Side-chain replacements in a minibinder against an Hsp90 activator homologue

The target is the Activator of Hsp90 ATPase homologue 1/2-like C-terminal domain-containing protein from Bacteroidota.

Target sequence, possibly one domain of the protein: MQVVKDLPNKTIRITRYFDASKEQVWRAWTEPALLDQWWAPEPWRSETKSMDFRVGGRWLYAMVGPDQSRQWCMVNYTRIEPLKVFEGDDAFCDEQGNYATDMPKMYWTTSLDKSENGTLVTVDVRFDSDADLQKIVEMGFEQGFTTGLDQLEKLLKKTA

Starting sequence of the 78-residue minibinder: SNPNLTPADRSELRLLKLAYLMNETFAMSLTRRIADIIESGDDSAEAQQKIRELTEELEESLEQMERIARKMIAIESQ

The predicted pose of the binder on its target:
Amino acid sequence: MQVVKDLPNKTIRITRYFDASKEQVWRAWTEPALLDQWWAPEPWRSETKSMDFRVGGRWLYAMVGPDQSRQWCMVNYTRIEPLKVFEGDDAFCDEQGNYATDMPKMYWTTSLDKSENGTLVTVDVRFDSDADLQKIVEMGFEQGFTTGLDQLEKLLKKTA
Amino acid sequence: SNPNLTPADRSELRLLKLAYLMNETFAMSLTRRIADIIESGDDSAEAQQKIRELTEELEESLEQMERIARKMIAIESQ
């Protein structure tokens, strides 16, 4: 697994191999019952309120902390090529999906490629500014997301 | 509690509080993982290497928490 921060381009790139088919990986990213098992790093969990996985659709969910506090988030899907790539604008929000204008936004591109007997996943996260990137890094994004990917690996092994 | 905070200050404090909480949960998780290796009795070279890696990550999270706390104090005390 590799994590690369590209400050001039305001991006973070994560690449991760999974010993699972593209179909299994795609389902894990697109089915809320699966997403809620791996997306949030323990001891946090995600709880999906609604998910409409299509261009113009939205995933609305809460990150639930160990003290049961809730931070609402949404992904607005902007591109979907099944089993190949999808993109979404990730933002902090309230329970009704009202955008938190004082919080940084993240623009995700997730790509799946066949590799050996499994799937190579490439995640690119783009930001509006270096300041926004630094705010997300300050929140521990790299540790949080890579922990989530470790949880996904365990989930995929259970379904193999 | 500072009634003179601007709306921008309050927004930054909300972000900093979330960032602090996230780093705190990572530090707790790293501490548990280090303790688990030690309690397992695994003293192999691989286990010792893992403990060093986790300890470096833990130190980074703790330093980040300290920086965040200083920023919050500075805003609260203006």

The structures and binding effects described here may be plausible, but all are computed rather than measured.

The first step is T25->V, in helix 1 of the binder. The threonine lies against target P43, W44 and P66 and hydrogen-bonds to W44. The variant is a poorer predicted binder, so the starting design remains the parent, the best design so far. Valine keeps P43 and W44 but loses P66 and the hydrogen bond, and binder S61 loses its bond to target Q143. Valine probably takes up as much room as threonine without the compensating polar interaction.

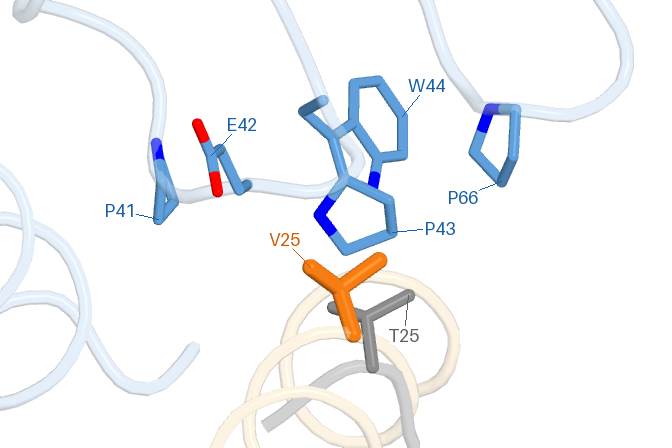
T25->V near target P43, W44 and P66, with the old side chain gray, the new one orange and target residues blue. The close-ups each come from a single predicted structure, whose polar contacts are dashed; some don't hold up in repeat predictions, and the text doesn't count them.

T25->G removes that same side chain from target P43, W44 and P66 altogether. The calculation favors it, and it becomes the parent. Glycine only grazes P43 and W44, so new contacts do not explain the gain. Perhaps the helix settles more comfortably here with no branched side chain in between.

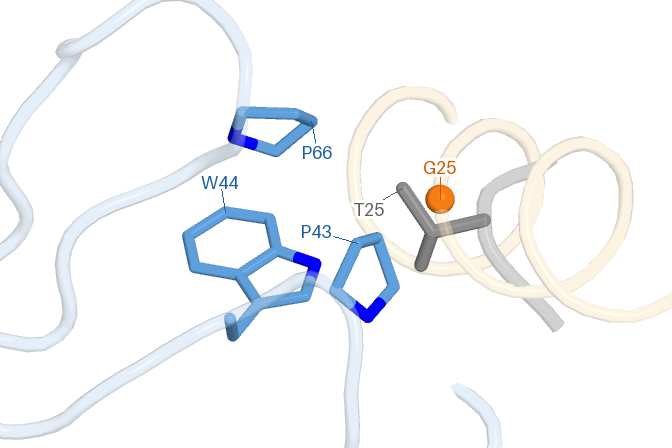
T25->G beside target P43, W44 and P66.

Next door, F26->S replaces a ring that rests on target P41, G140, Q143 and G144. This is a better predicted binder and is carried forward. Serine just brushes Q143 and G144, while binder Q64 moves its hydrogen bond from the target's E138 backbone to Q143. Since contact at 26 decreases, one inference is that the rigid ring fits this surface awkwardly.

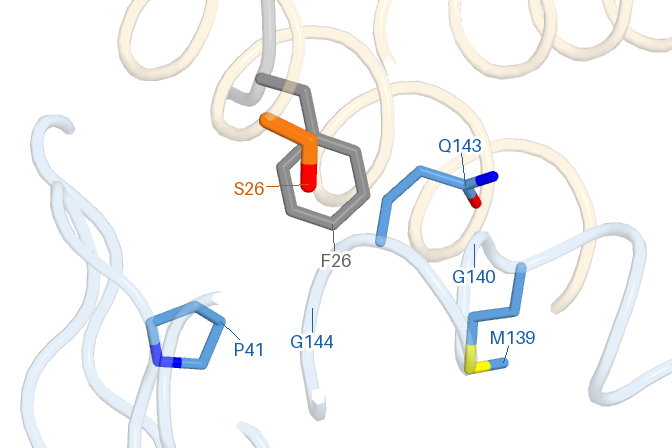
F26->S with target P41, G140, Q143 and G144.

In helix 2, I68->R puts a charge where isoleucine leans on target E138. The replacement is strongly disfavored and is dropped. The binder can no longer be placed reliably, so there are no new contacts to inspect. Arginine might seem a natural partner for glutamate, but compact nonpolar packing may matter more here.

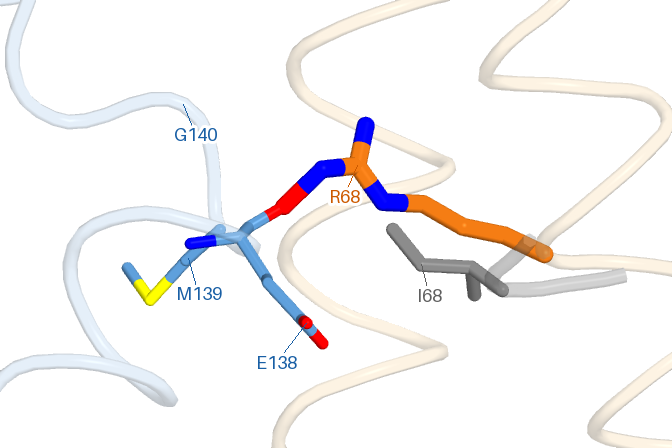
I68->R near target E138, M139 and G140.

A19->W + R32->W introduces two tryptophans into helix 1. The alanine touches target M139, whereas the arginine has no lasting target partner. The result is a far poorer predicted binder, and the parent stays. No dependable binding arrangement emerges. Crowding against M139 is a reasonable suspicion, although the two replacements cannot be separated.

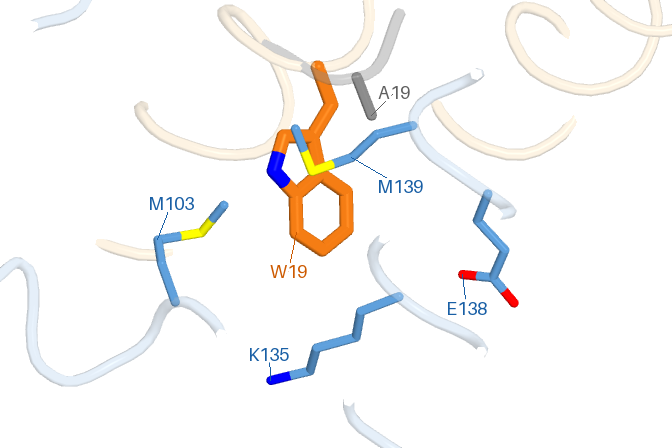
A19->W among target M103, K135, E138 and M139.

N23->K replaces an amide that hydrogen-bonds to the target backbone at E138 and M139. The calculation heavily disfavors it, and asparagine is retained. The modelled complex is too uncertain to interpret. Bonds to a backbone demand a particular reach and direction, which the long, flexible lysine presumably cannot reproduce.

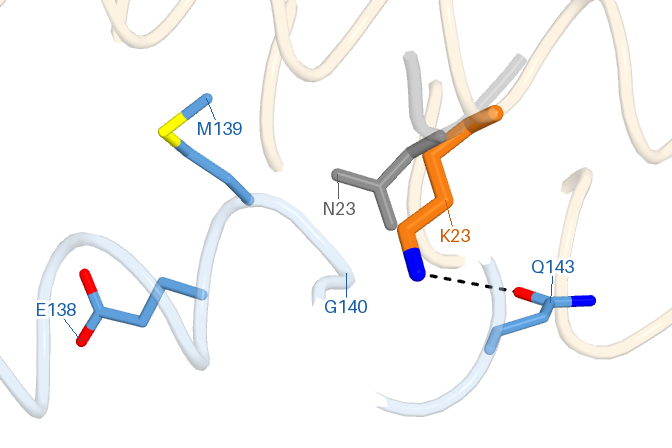
N23->K beside target E138, M139, G140 and Q143.

Further along helix 1, S29->K lengthens a residue in faint contact with target E42 and T147. This variant is a much poorer predicted binder and is set aside. Lysine lies against T147 without forming a salt bridge to E42, and binder Q64 loses its bond to target Q143. An unpaired charge at the interface may be the cost.

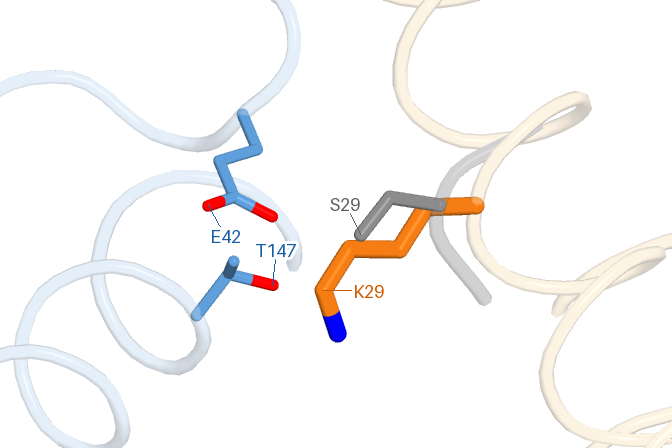
S29->K with target E42 and T147.

L15->M exchanges one hydrophobic side chain for another where leucine meets target M103 and K135. Predicted binding is essentially unchanged, so the parent keeps leucine. Methionine holds both contacts and also reaches target P104 and M139. Its extra reach may be offset by the cost of ordering a more flexible chain.

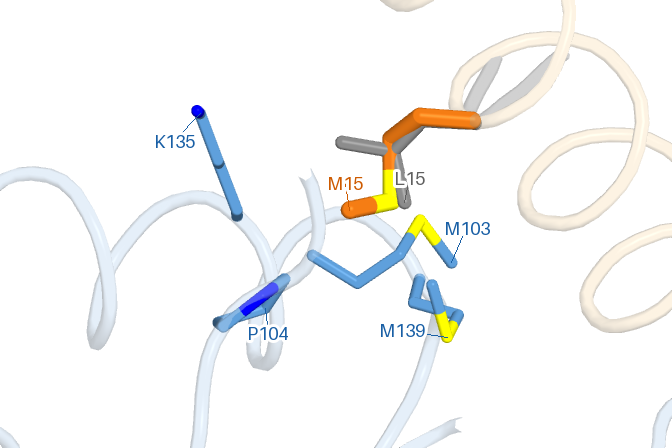
L15->M against target M103, P104, K135 and M139.

On helix 2, E60->N shortens and neutralizes a side chain that rests against target Q143. It is disfavored by the calculation and is not kept. Asparagine hardly reaches Q143, and two hydrogen bonds disappear, from binder N23 to the target's M139 backbone and from binder Q64 to Q143. The glutamate may help hold this region in register.

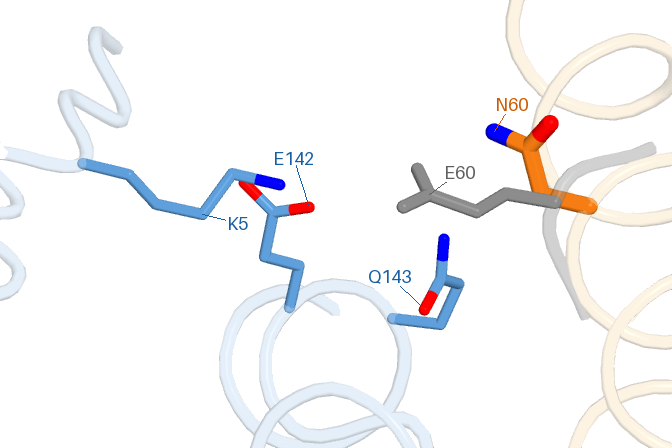
E60->N near target K5, E142 and Q143.

A19->Q + S26->L enlarges two small residues in helix 1, the alanine on target M139 and the serine that skims target Q143 and G144. Together they give a better predicted binder, the new parent. Glutamine hydrogen-bonds to the target's K135 backbone and lies along E138 and M139, leucine meets Q143, and binder M28 now touches target P43 and P66.

These gains apparently outweigh the loss of binder R33's salt bridge to target D150 and of the bonds from binder N23 and Q64 to target M139 and Q143, respectively. Neither replacement can be credited alone.

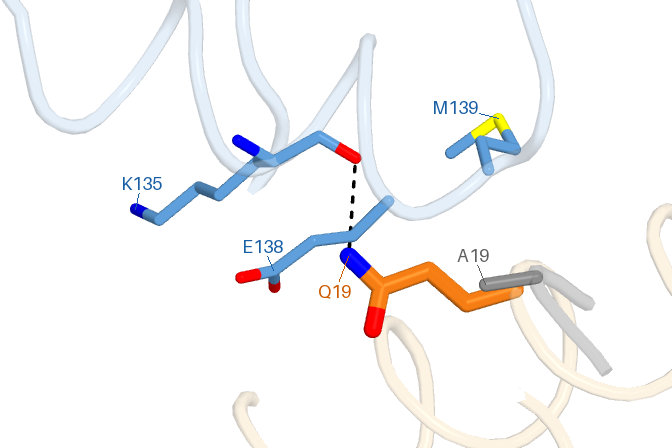
A19->Q alongside target K135, E138 and M139.

R14->E + Q19->E makes two positions acidic. In the parent, the arginine forms a salt bridge with target D102, and the glutamine engages target K135, E138 and M139. The pair is strongly disfavored and goes no further. Binder E14 finds no stable partner, while E19 keeps M139 but loses the backbone bond and sits near the negative E138.

The bond from binder S11 to D102 and the contact of binder M22 with M139 also go, though binder S29 gains a bond to the target's E42 backbone. Charge repulsion is a likely cause, at either position or both.

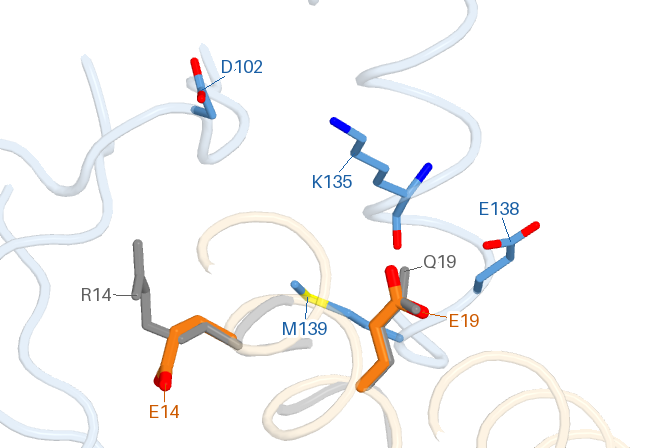
R14->E + Q19->E with target D102, K135, E138 and M139.

S29->N + L30->F alters a serine that lightly touches target E42 and P43 and a leucine with no persistent target contact. The calculation favors the combination, and both are carried forward. Asparagine nestles against E42 and hydrogen-bonds to its backbone, and phenylalanine reaches target Q143. Binder L26 adds contacts with target P41 and G144, and binder R33 regains target D150. This whole stretch of helix seems better seated, though each replacement's share is unknown.

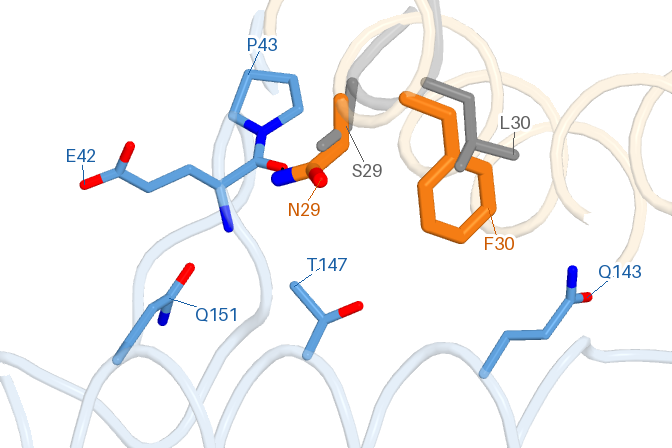
S29->N + L30->F near target E42, P43, Q143 and T147.

L15->E places a carboxylate where leucine lies on target M103 and K135. The variant is a poorer predicted binder, and leucine stays. Glutamate keeps M103 and forms a salt bridge with K135, but it also approaches the target's acidic D102. Binder Q19 loses its backbone bond to K135, and binder S11 and L21 lose packing against target D102 and W44, respectively. The new ion pair probably cannot repay the repulsion and loosening.

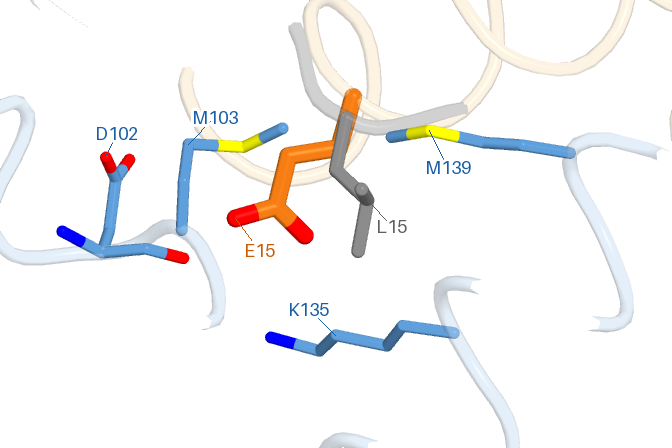
L15->E among target D102, M103, K135 and M139.

With M22->F, an aromatic ring replaces the methionine that contacts target W44 and M139. The calculation has no clear preference, leaving the parent in place. Phenylalanine retains both partners and adds target M63, while binder Q64 loses its bond to the target's E138 backbone. The site appears to accept either hydrophobic shape.

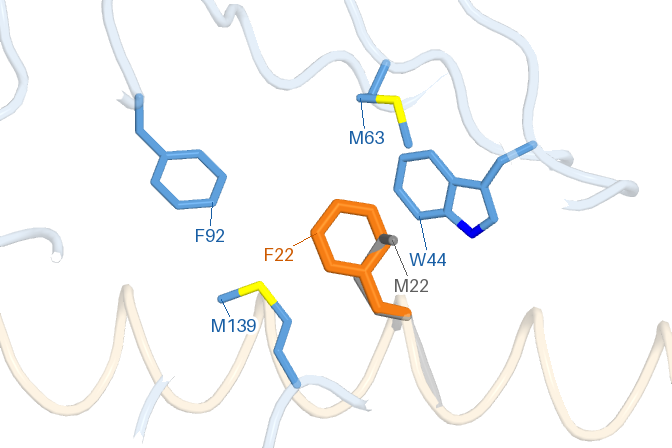
M22->F with target W44, M63, F92 and M139.

Q64->R changes the helix 2 glutamine that rests on target E138 and bonds to its backbone. Predicted binding stays about level, and the replacement is not adopted. Arginine still touches E138 and now bonds to target Q143, as does binder S61. The salt bridge to E138 passes from binder K71 to R67. This looks like an even trade between polar networks.

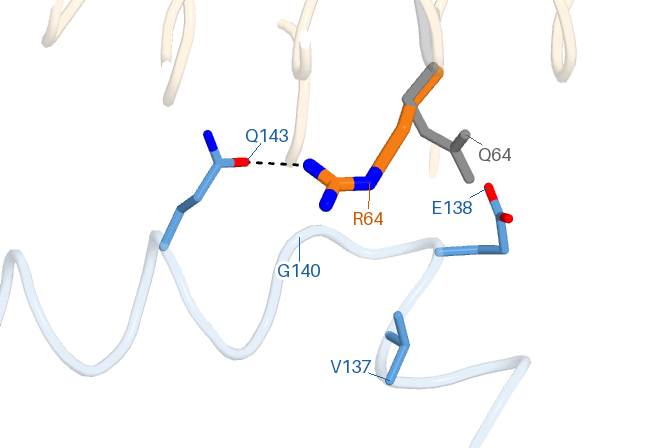
Q64->R beside target V137, E138, G140 and Q143.

G25->L + L26->K changes adjacent residues, the glycine that grazes target E42, P43 and W44 and the leucine that covers target P41, G140, Q143 and G144. A far poorer predicted binder results and is discarded. Its position on the target cannot be assigned with confidence. Bulk at 25 would be consistent with the earlier preference for glycine, but burying a charge at 26 could be equally responsible.

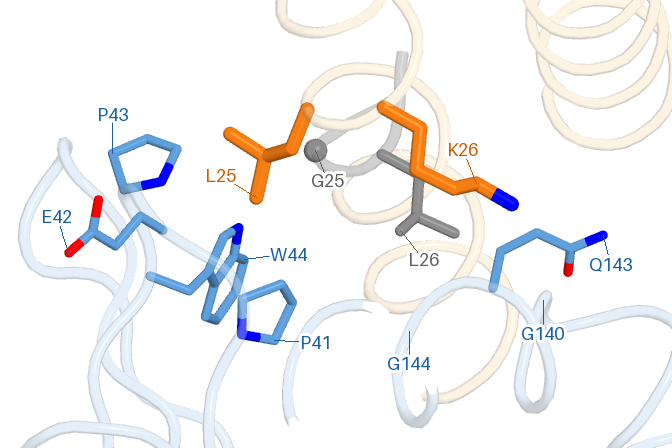
G25->L + L26->K near target P41, P43, W44, Q143 and G144.

Q64->N keeps the amide but shortens the side chain that contacts target E138 and its backbone. The variant is neither favored nor disfavored, so glutamine remains. Asparagine makes only glancing contact with target E138 and Q143, which suggests that the backbone bond from position 64 is dispensable.

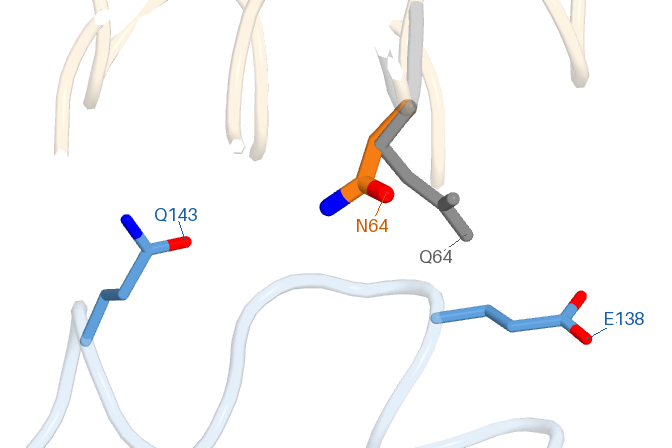
Q64->N with target E138 and Q143.

Q19->I + Q64->Y replaces two glutamines that bond to the target backbone, at K135 and E138 respectively. The calculation disfavors the pair, and the parent is unchanged. Isoleucine still contacts target E138 and M139, and tyrosine lies on E138, but both hydrogen bonds are gone. Since position 64 tolerates other replacements, suspicion falls on 19, although a poor fit of tyrosine is not excluded.

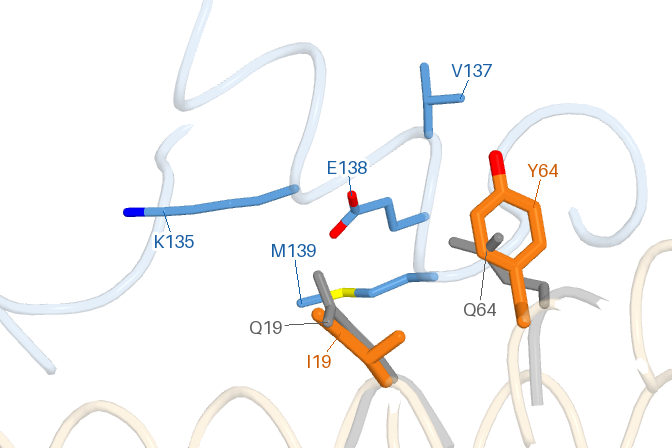
Q19->I + Q64->Y near target K135, V137, E138 and M139.

The best design overall differs from the start by A19->Q + T25->G + F26->L + S29->N + L30->F. It is a far better predicted binder than the start, and its interface is modelled with confidence.

Final sequence: SNPNLTPADRSELRLLKLQYLMNEGLAMNFTRRIADIIESGDDSAEAQQKIRELTEELEESLEQMERIARKMIAIESQ

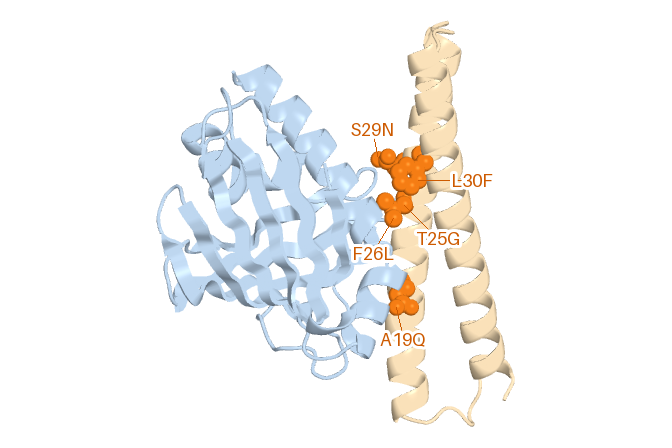
The final complex, with the target pale blue, the binder pale orange and side chains that differ from the start as orange spheres.

The predictions favor a binder whose first helix carries most of the interface on hydrophobic side chains. Binder L15 meets target M103 and K135, L18 meets Q71, F92 and M139, and L21 and M22 cover W44. Methionine at 15 or phenylalanine at 22 does about as well. Further along, the favored combination is glycine at 25, leucine at 26, methionine at 28 and phenylalanine at 30.

Around this core, the favored design has neutral amides at binder positions 19, 23 and 29, bonding to the target backbone at K135, E138 and E42. Binder R14, R33 and K71 pair with target D102, D150 and E138, and binder S11 also bonds to D102. Helix 2 supports the site with E57 and E60 against target Q143 and with isoleucine at 68, while position 64 accepts glutamine, asparagine or arginine.

The predictions argue against lysine at binder positions 23 and 29, arginine at 68, glutamate at 15, valine at 25 and asparagine at 60. From paired replacements only, they also disfavor acids at 14 and 19, tryptophans at 19 and 32, leucine at 25 with lysine at 26, and isoleucine at 19 with tyrosine at 64. Although this face of the target has many acidic residues, the predictions favor side chains that fit it closely over simply adding positive charge.